# Substitutions in a nanobody directed at bacterial acylphosphatase

The target was a bacterial acylphosphatase: MPTVHYIIAGTVQGVGFRRFVMLNAQRLGLRGFVANLEDGTVECVAQGDMDTISELEMLLRQGPHHSDVTSITCTDVDNSRTYTQFRII

The starting binder was a nanobody, numbered sequentially along its chain: EVQLVESGGGLVQAGGSLRLSCAASGFTISGSNSYWYRQAPGKEREWVAAISSGGRTRYADSVKGRFTISRDNSKNTVYLQMNSLKPEDTAVYYCNVLNIGPGRKGTDYWGQGTQVTVSS

Here is the predicted structure of the unmutated complex.
Amino acid sequence: MPTVHYIIAGTVQGVGFRRFVMLNAQRLGLRGFVANLEDGTVECVAQGDMDTISELEMLLRQGPHHSDVTSITCTDVDNSRTYTQFRII
Amino acid sequence: EVQLVESGGGLVQAGGSLRLSCAASGFTISGSNSYWYRQAPGKEREWVAAISSGGRTRYADSVKGRFTISRDNSKNTVYLQMNSLKPEDTAVYYCNVLNIGPGRKGTDYWGQGTQVTVSS
Repeated sequence: MPTVHYIIAGTVQGVGFRRFVMLNAQRLGLRGFVANLEDGTVECVAQGDMDTISELEMLLRQGPHHSDVTSITCTDVDNSRTYTQFRII
Repeated sequence: EVQLVESGGGLVQAGGSLRLSCAASGFTISGSNSYWYRQAPGKEREWVAAISSGGRTRYADSVKGRFTISRDNSKNTVYLQMNSLKPEDTAVYYCNVLNIGPGRKGTDYWGQGTQVTVSS
């Protein structure tokens, strides 16, 4: 199952970013998680159909009101793990 | 090497139209999402439009209904058709792609930008 690991940088913590990601990922039927990292970035793992992951990526770029996404990096993950839901962690 | 080159900017009167192009080399643009951003003097860069690898589009509220993003895979190029231009659209417009290359890691690539100036 396609799985992409994203690191999102900018003004992305303390602005409702994780909730924005969770609600959109759940609506799209994606699995994985979103988390704040100590360096001020947000980590997002999205698992599901690749076209649907692409839709989430566009939403990551947009972000919620008051956010400012300055860069995104990503990695395709060789996945031996299956997620059963999308959660904030 | 990945390279993005924007073109099509210029000076236009309010109400006019311009078509921006972003030509990609070093990768196949259809395999990635493509984005247009803009940055006006003294402001932060803002997202304007997106087209997914599957061809779905999204727009910022400020441009919805006036701008259209599209992609021509045979020319490896993304376009931004800008209609009903306003002075507030004055900015440098940047093309952006998040591309996963060999080694399974992707980063942002940005073009150098093209200036759009809308006079009243």

All structures and binding effects described here are computed estimates that only experiments could confirm.

## CDR2 and the target helix

The first variant changed the binder's arginine 56 to histidine, and was predicted to grip the target about as tightly as the starting design, which remained the incumbent. Arg56 had lain against Glu55 of the target helix and formed a salt bridge with it. Histidine kept the packing and offered a hydrogen bond instead, suggesting that a full positive charge was dispensable here.

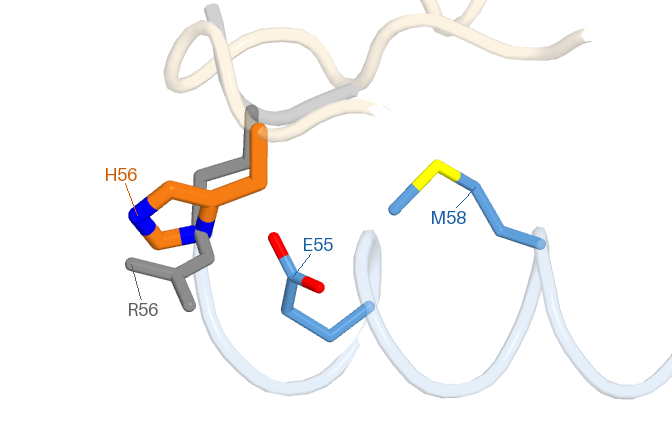
Arginine 56 to histidine beside target Glu55 and Met58, with the old side chain in gray, the new one in orange and target residues in blue. Only one of the repeated predictions is pictured each time, with dashes for its possible hydrogen bonds; a bond that most other predictions lack is treated as absent in the text.

Changing arginine 56 to phenylalanine would probably compromise binding, according to the model. The ring still touched the target's Glu55 but could form neither a salt bridge nor a hydrogen bond, and the binder's Leu98 lost contact with target Tyr6. Taken with the histidine result, this suggested that the acidic surface preferred a polar partner.

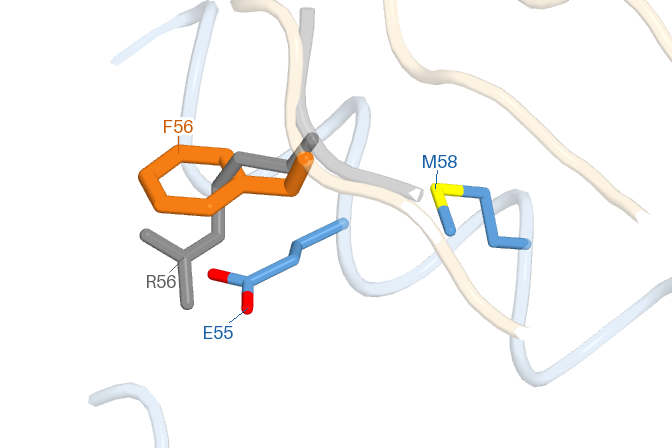
Arginine 56 to phenylalanine beside target Glu55 and Met58.

## Contacts across the helix and strand

Introduced together, asparagine 33 to tyrosine and asparagine 96 to glutamine gave a much lower predicted affinity. No reliable binding pose emerged. In the incumbent, Asn33 of CDR1 hydrogen-bonded to the target's Glu57 and the backbone of its Ser54, while Asn96 of CDR3 bonded to target Arg61. Hydrogen bonds depend closely on distance, so either longer side chain might have overshot its partner.

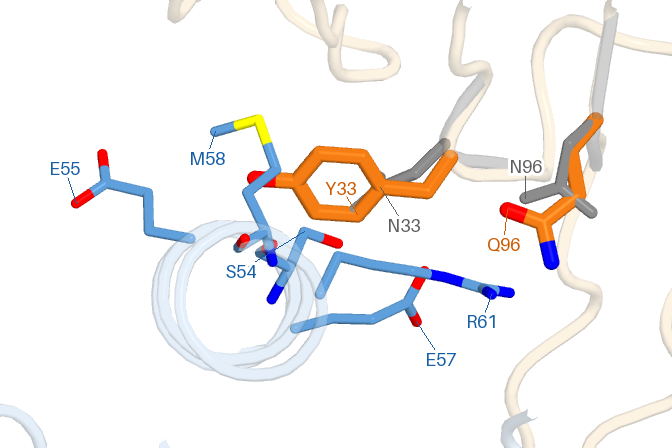
Asparagine 33 to tyrosine and asparagine 96 to glutamine, laid onto the incumbent's pose near target Ser54, Glu57 and Arg61.

On the prediction, leucine 98 to tryptophan with threonine 107 to isoleucine would make binding far weaker. The model could not place this variant with confidence. Leu98 had nestled between helix and sheet, against the target's Tyr6, Glu57, Ile72 and Cys74, whereas Thr107 only grazed target Ile72 and Thr73. An indole too bulky for the leucine's site was a plausible cause, although the substitutions were not tested separately.

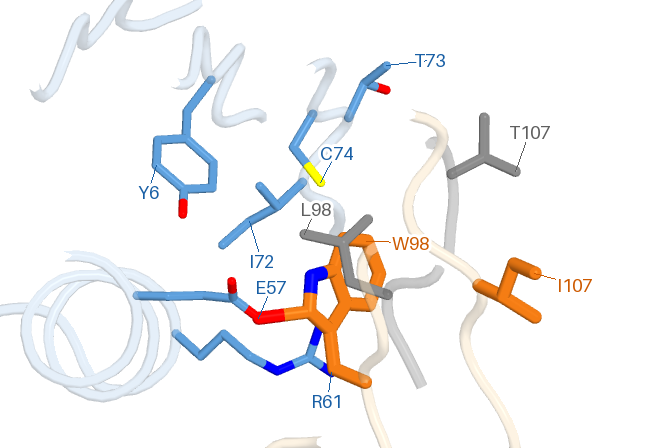
Leucine 98 to tryptophan and threonine 107 to isoleucine near target Tyr6, Glu57, Ile72, Thr73 and Cys74.

The model estimated that arginine 58 to glycine with glycine 106 to serine diminished binding. The binder's Arg58 had covered target Met58 and Leu59 and hydrogen-bonded to Gln62, and glycine gave up nearly all of this. Ser106 kept the backbone hydrogen bond to target Cys74, but nearby Ile100 lost its contact with that cysteine and Arg104 loosened from target Asp76. New packing by the binder's Asn33 and Asn99 evidently did not compensate.

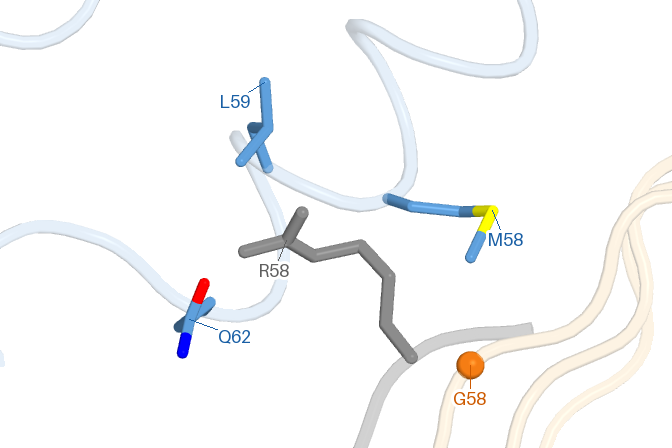
Arginine 58 to glycine beside target Met58, Leu59 and Gln62.

Once alanine 50 was changed to threonine and glycine 106 to arginine, the binder was expected to hold the target more loosely than the incumbent did. Thr50 rested on target Met58 as alanine had. Arg106 retained the backbone bond to target Cys74, packed against it and added a salt bridge to Asp76. Along the helix, however, the binder's Asn33, Ser52 and Ser53 each gave up an interaction, so gains on the strand may have come at the helix's expense.

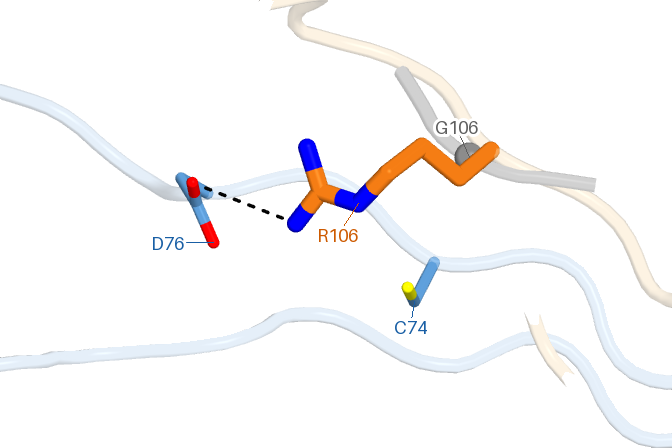
Glycine 106 to arginine beside target Cys74 and Asp76.

If leucine 98 were changed to phenylalanine and glycine 106 to leucine, predicted binding would be severely compromised. No dependable complex was obtained. Both substitutions added bulk where CDR3 lay close to the target's Cys74, one through its side chain and the other through its backbone. Crowding at either could have kept the loop from settling.

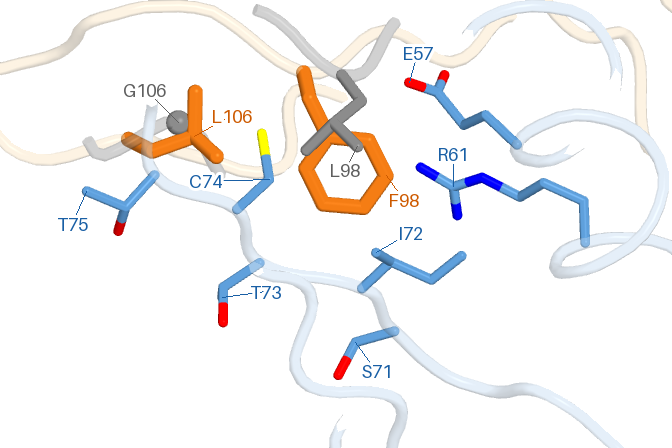
Leucine 98 to phenylalanine and glycine 106 to leucine, laid onto the incumbent's pose near target Glu57, Ile72 and Cys74.

Glycine 54 to serine with arginine 58 to serine lowered the computed affinity. The binder's position 54, previously without a steady contact, now just brushed target Asp51. Its Ser58 scarcely reached target Gln62 and no longer covered Met58 or Leu59. As with glycine at position 58, the loss of a long side chain lying across the helix was the likelier explanation.

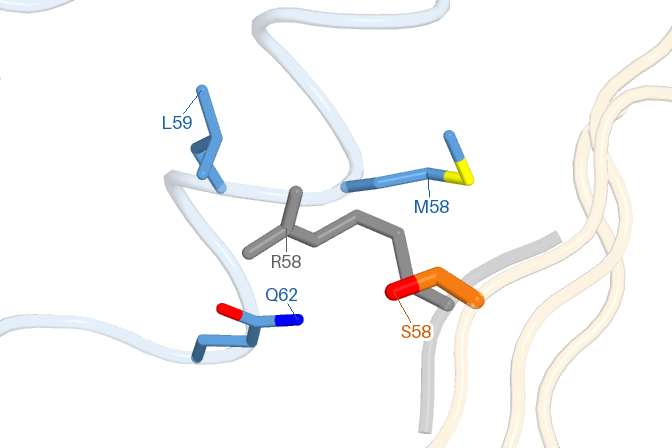
Arginine 58 to serine beside target Met58, Leu59 and Gln62.

Arginine 58 to lysine with glycine 106 to valine was predicted to make binding far weaker. The variant's position on the target was left uncertain. Lysine preserved the charge but lacked the broad guanidinium group of the arginine that had bonded to target Gln62. Valine, branched close to the backbone, restricts conformations open to glycine and might have disturbed the pairing with target Cys74.

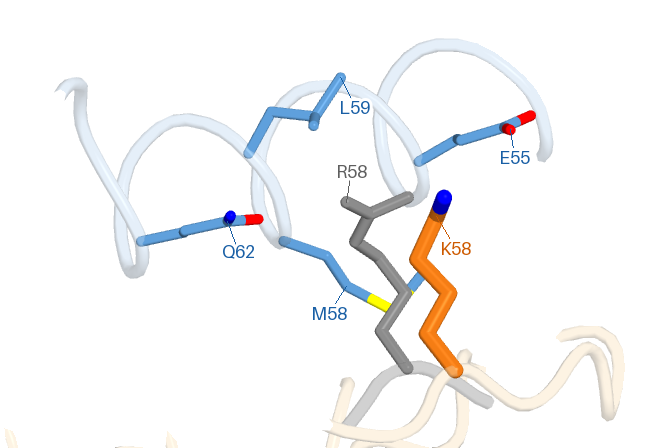
Arginine 58 to lysine near target Glu55, Met58, Leu59 and Gln62.

The model estimated that tyrosine 35 to arginine with arginine 58 to tyrosine greatly diminished binding. Again it found no convincing pose. The binder's Tyr35 had hydrogen-bonded to target Glu57 and lain against Met58 and Arg61, so an arginine there may have been repelled by Arg61. Alternatively, a rigid ring at binder position 58 may have fitted the helix less well than flexible arginine.

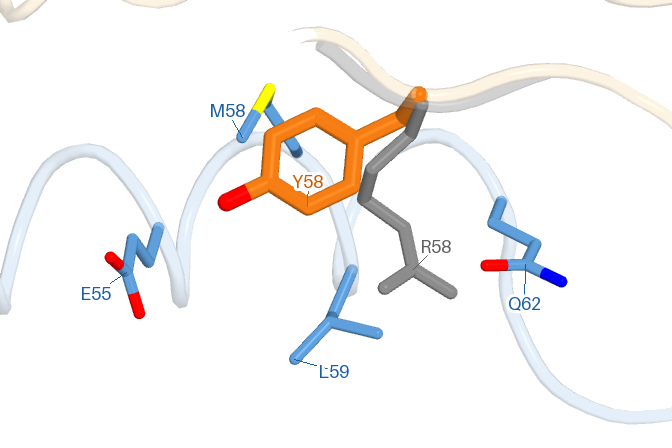
Arginine 58 to tyrosine, laid onto the incumbent's pose near target Glu55, Met58, Leu59 and Gln62.

With leucine 98 changed to lysine and lysine 105 to arginine, the binder was expected to grip much more loosely. No well-defined complex resulted. Lys105 had made only glancing contact with target Cys74 and Thr75, and its replacement was conservative. Suspicion fell more on Lys98, which would bring a charge into the largely nonpolar site formed by target Tyr6, Ile72 and Cys74.

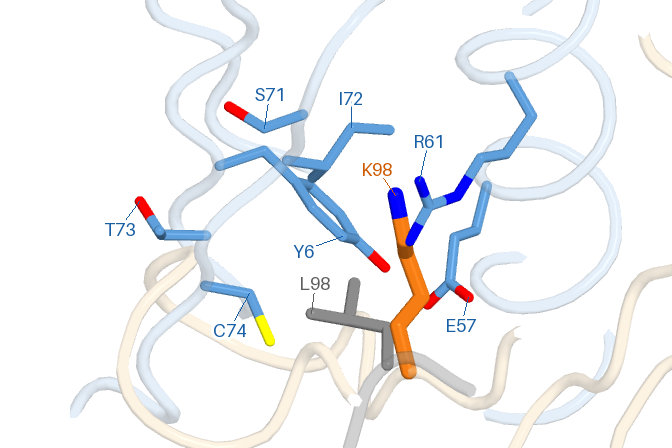
Leucine 98 to lysine, laid onto the incumbent's pose near target Tyr6, Glu57, Ile72 and Cys74.

## The CDR2 face

Changing serine 52 to phenylalanine and arginine 56 to serine would probably improve binding, and this variant became the incumbent. Ser52 had touched only target Met58, whereas Phe52 spread across Asp51, Ser54, Glu55 and Met58. Ser56 hydrogen-bonded to target Asp51, and the binder's Arg58 took over the salt bridge to Glu55.

In the framework, Trp47 gained contact with target Met58 and Tyr37 with Arg61, and Glu44 no longer sat near the like-charged target Asp68. CDR1 gave up some contact with target Ser54 and Arg61. The ring and its smaller polar neighbour may have complemented each other, but neither could be credited alone.

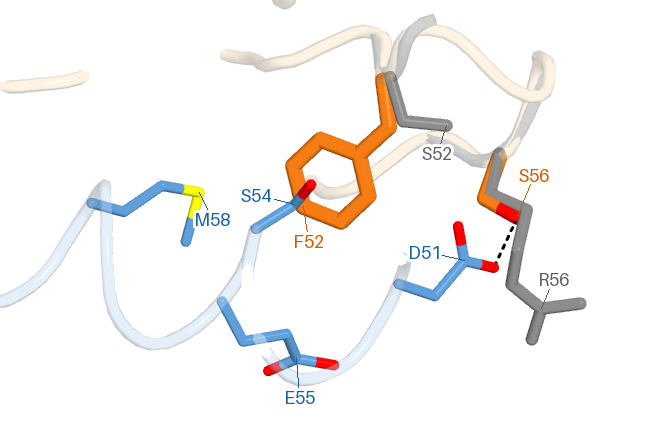
Serine 52 to phenylalanine and arginine 56 to serine near target Asp51, Ser54, Glu55 and Met58, with the old binder laid onto the new pose.

## CDR3 and the target strand

Introduced into this incumbent, proline 102 to arginine improved the predicted affinity and was carried forward. Proline had made no lasting contact, but arginine lay against the target's Asp76 and formed a salt bridge with it. The binder's Ile100 also gained packing on target Val4, Thr75 and Asp76. Charge pairing, perhaps aided by release of proline's backbone constraint, appeared to seat the loop more fully.

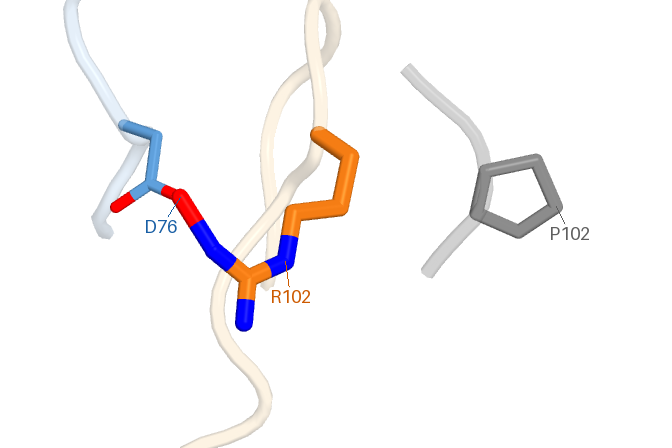
Proline 102 to arginine beside target Asp76, with the old binder laid onto the new pose.

On the prediction, asparagine 99 to lysine with lysine 105 to arginine would make binding stronger, and both substitutions entered the incumbent. Lys99, like the asparagine, hardly touched target Cys74. Arg105 turned a marginal contact into packing on target Thr73, and the binder's Asn96 bonded to target Arg61. The credit could not be divided, but the tolerance of Arg105 here pointed further to Lys98 as the problem in the earlier pairing.

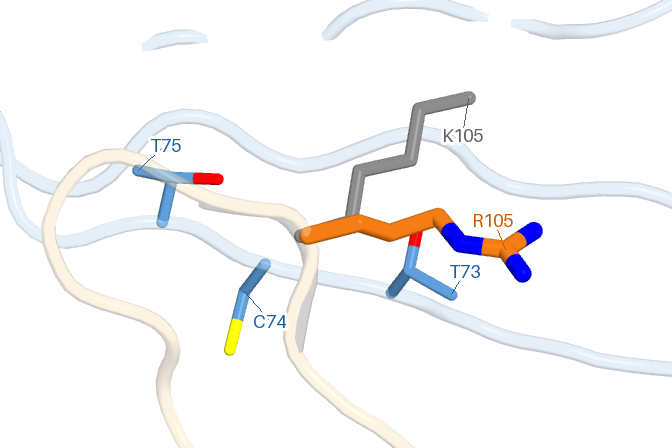
Lysine 105 to arginine near target Thr73, Cys74 and Thr75.

The model estimated that leucine 98 to phenylalanine with isoleucine 100 to alanine sharply diminished binding. Phe98 left the target's Ile72 and Cys74 and lay against Glu57 and Arg61. Ala100 surrendered nearly all of isoleucine's packing on target Val4 and Cys74 through Asp76. The whole pose shifted, bringing CDR2 new contacts with target Asp51 but breaking hydrogen bonds from Tyr35 to target Glu57 and from Gly101 to target Asp76. The two aliphatic residues seemed to have anchored CDR3.

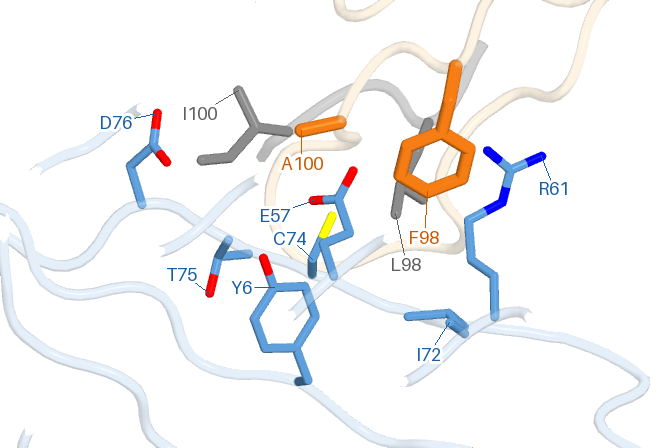
Leucine 98 to phenylalanine and isoleucine 100 to alanine near target Glu57, Arg61, Ile72, Cys74 and Asp76.

Once leucine 98 and glycine 103 were both changed to phenylalanine, the modelled grip was far looser than the incumbent's. This time Phe98 kept leucine's partners and added target Thr73, while Phe103 found no steady contact. Yet the binder's Ile100 left target Val4, and Gly101 and Arg102 lost their bonds to target Asp76. Either ring might have distorted the loop, so more contact at one residue was no guarantee of a better interface.

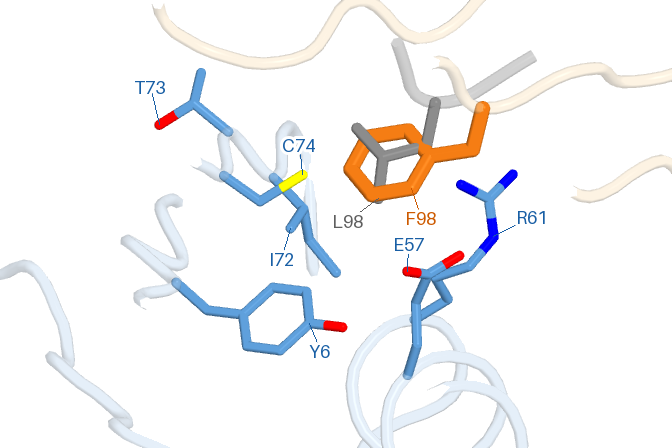
Leucine 98 to phenylalanine near target Glu57, Ile72, Thr73 and Cys74.

## The flanks of the interface

If serine 56 were returned to arginine and lysine 99 changed to isoleucine, binding would probably be greatly compromised. Arg56 formed a salt bridge with target Asp51, but the binder's Phe52 lost its contact with that residue, hinting that the two large side chains competed for space. Ile99 stayed peripheral, and Asn96 lost its bond to target Arg61. With CDR3 also gaining contacts to target His5 and Tyr6, these changes did not fully explain so large a decline.

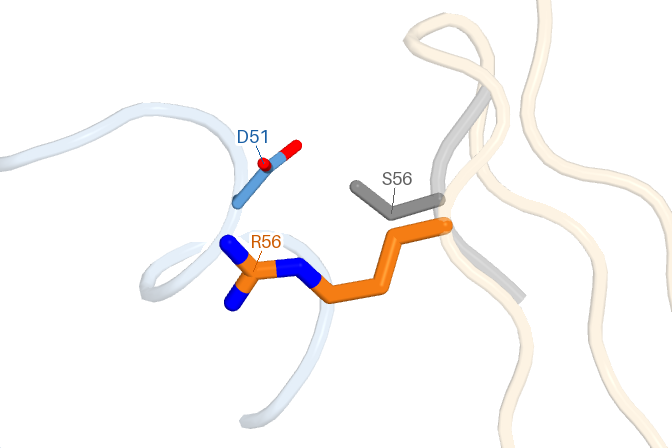
Serine 56 to arginine beside target Asp51.

Introduced alone, glycine 106 to serine gave a lower predicted affinity. Its backbone bond to target Cys74 survived, and the binder's Gly103 and Asp108 gained backbone bonds to the strand. However, Leu98 lost its packing on target Ile72, and Gly101 its bond to target Cys74. Even a small side chain apparently rearranged the loop, consistent with the decline of every variant that replaced this glycine.

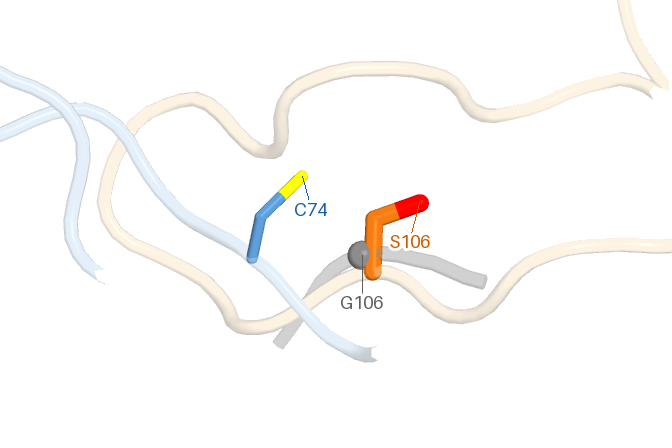
Glycine 106 to serine beside target Cys74.

Arginine 102 to valine was predicted to make binding weaker. Valine could not maintain the salt bridge to target Asp76 and merely skimmed Thr75, while the binder's Asp108 lost its hydrogen bond to the backbone of target Ile72. Since arginine outperformed both proline and valine, its charge and reach probably mattered more than the removal of proline.

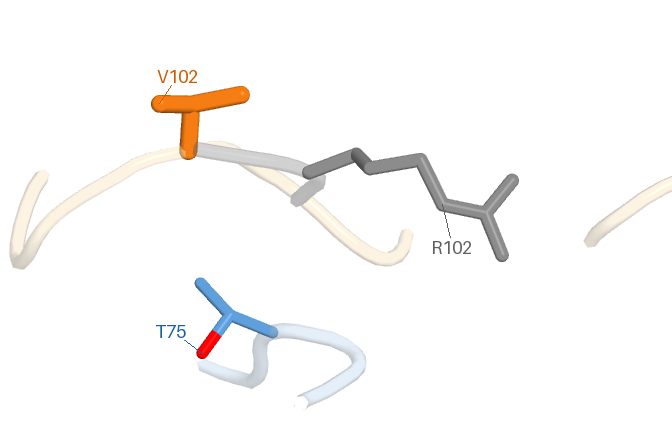
Arginine 102 to valine near target Thr75, with the old binder laid onto the new pose.

## The complete interface

The best design carried Phe52, Ser56, Lys99, Arg102 and Arg105. It was predicted to bind far better than the starting nanobody, with a confidently modelled interface.

Its sequence was: EVQLVESGGGLVQAGGSLRLSCAASGFTISGSNSYWYRQAPGKEREWVAAIFSGGSTRYADSVKGRFTISRDNSKNTVYLQMNSLKPEDTAVYYCNVLKIGRGRRGTDYWGQGTQVTVSS

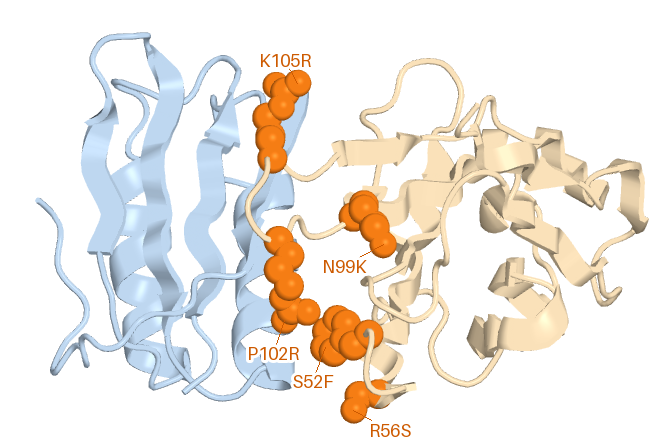
The final complex, with the target in pale blue, the binder in pale orange and side chains that differ from the start as orange spheres.

Along the target helix, the predictions favored an aromatic residue at binder position 52 covering Asp51 through Met58, paired with a small polar residue at 56. They favored keeping the binder's Arg58 for target Glu55, Asn33 and Tyr35 for target Glu57, and Asn96 and Asp108 for target Arg61.

Along the strand, they favored aliphatic Leu98 and Ile100 against target Ile72, Cys74 and Val4, with Gly101 and Gly106 supplying backbone hydrogen bonds. Arginine suited binder position 102, opposite target Asp76, and Arg105 with Lys99 helped as a pair.

The predictions argued against any side chain at binder position 106. They also disfavored rings or a charge at 98, shortening of 58 or 100, and arginine at 56 beside Phe52, although these were seen only in paired substitutions. An added salt bridge was favored only when the surrounding contacts on helix and strand held.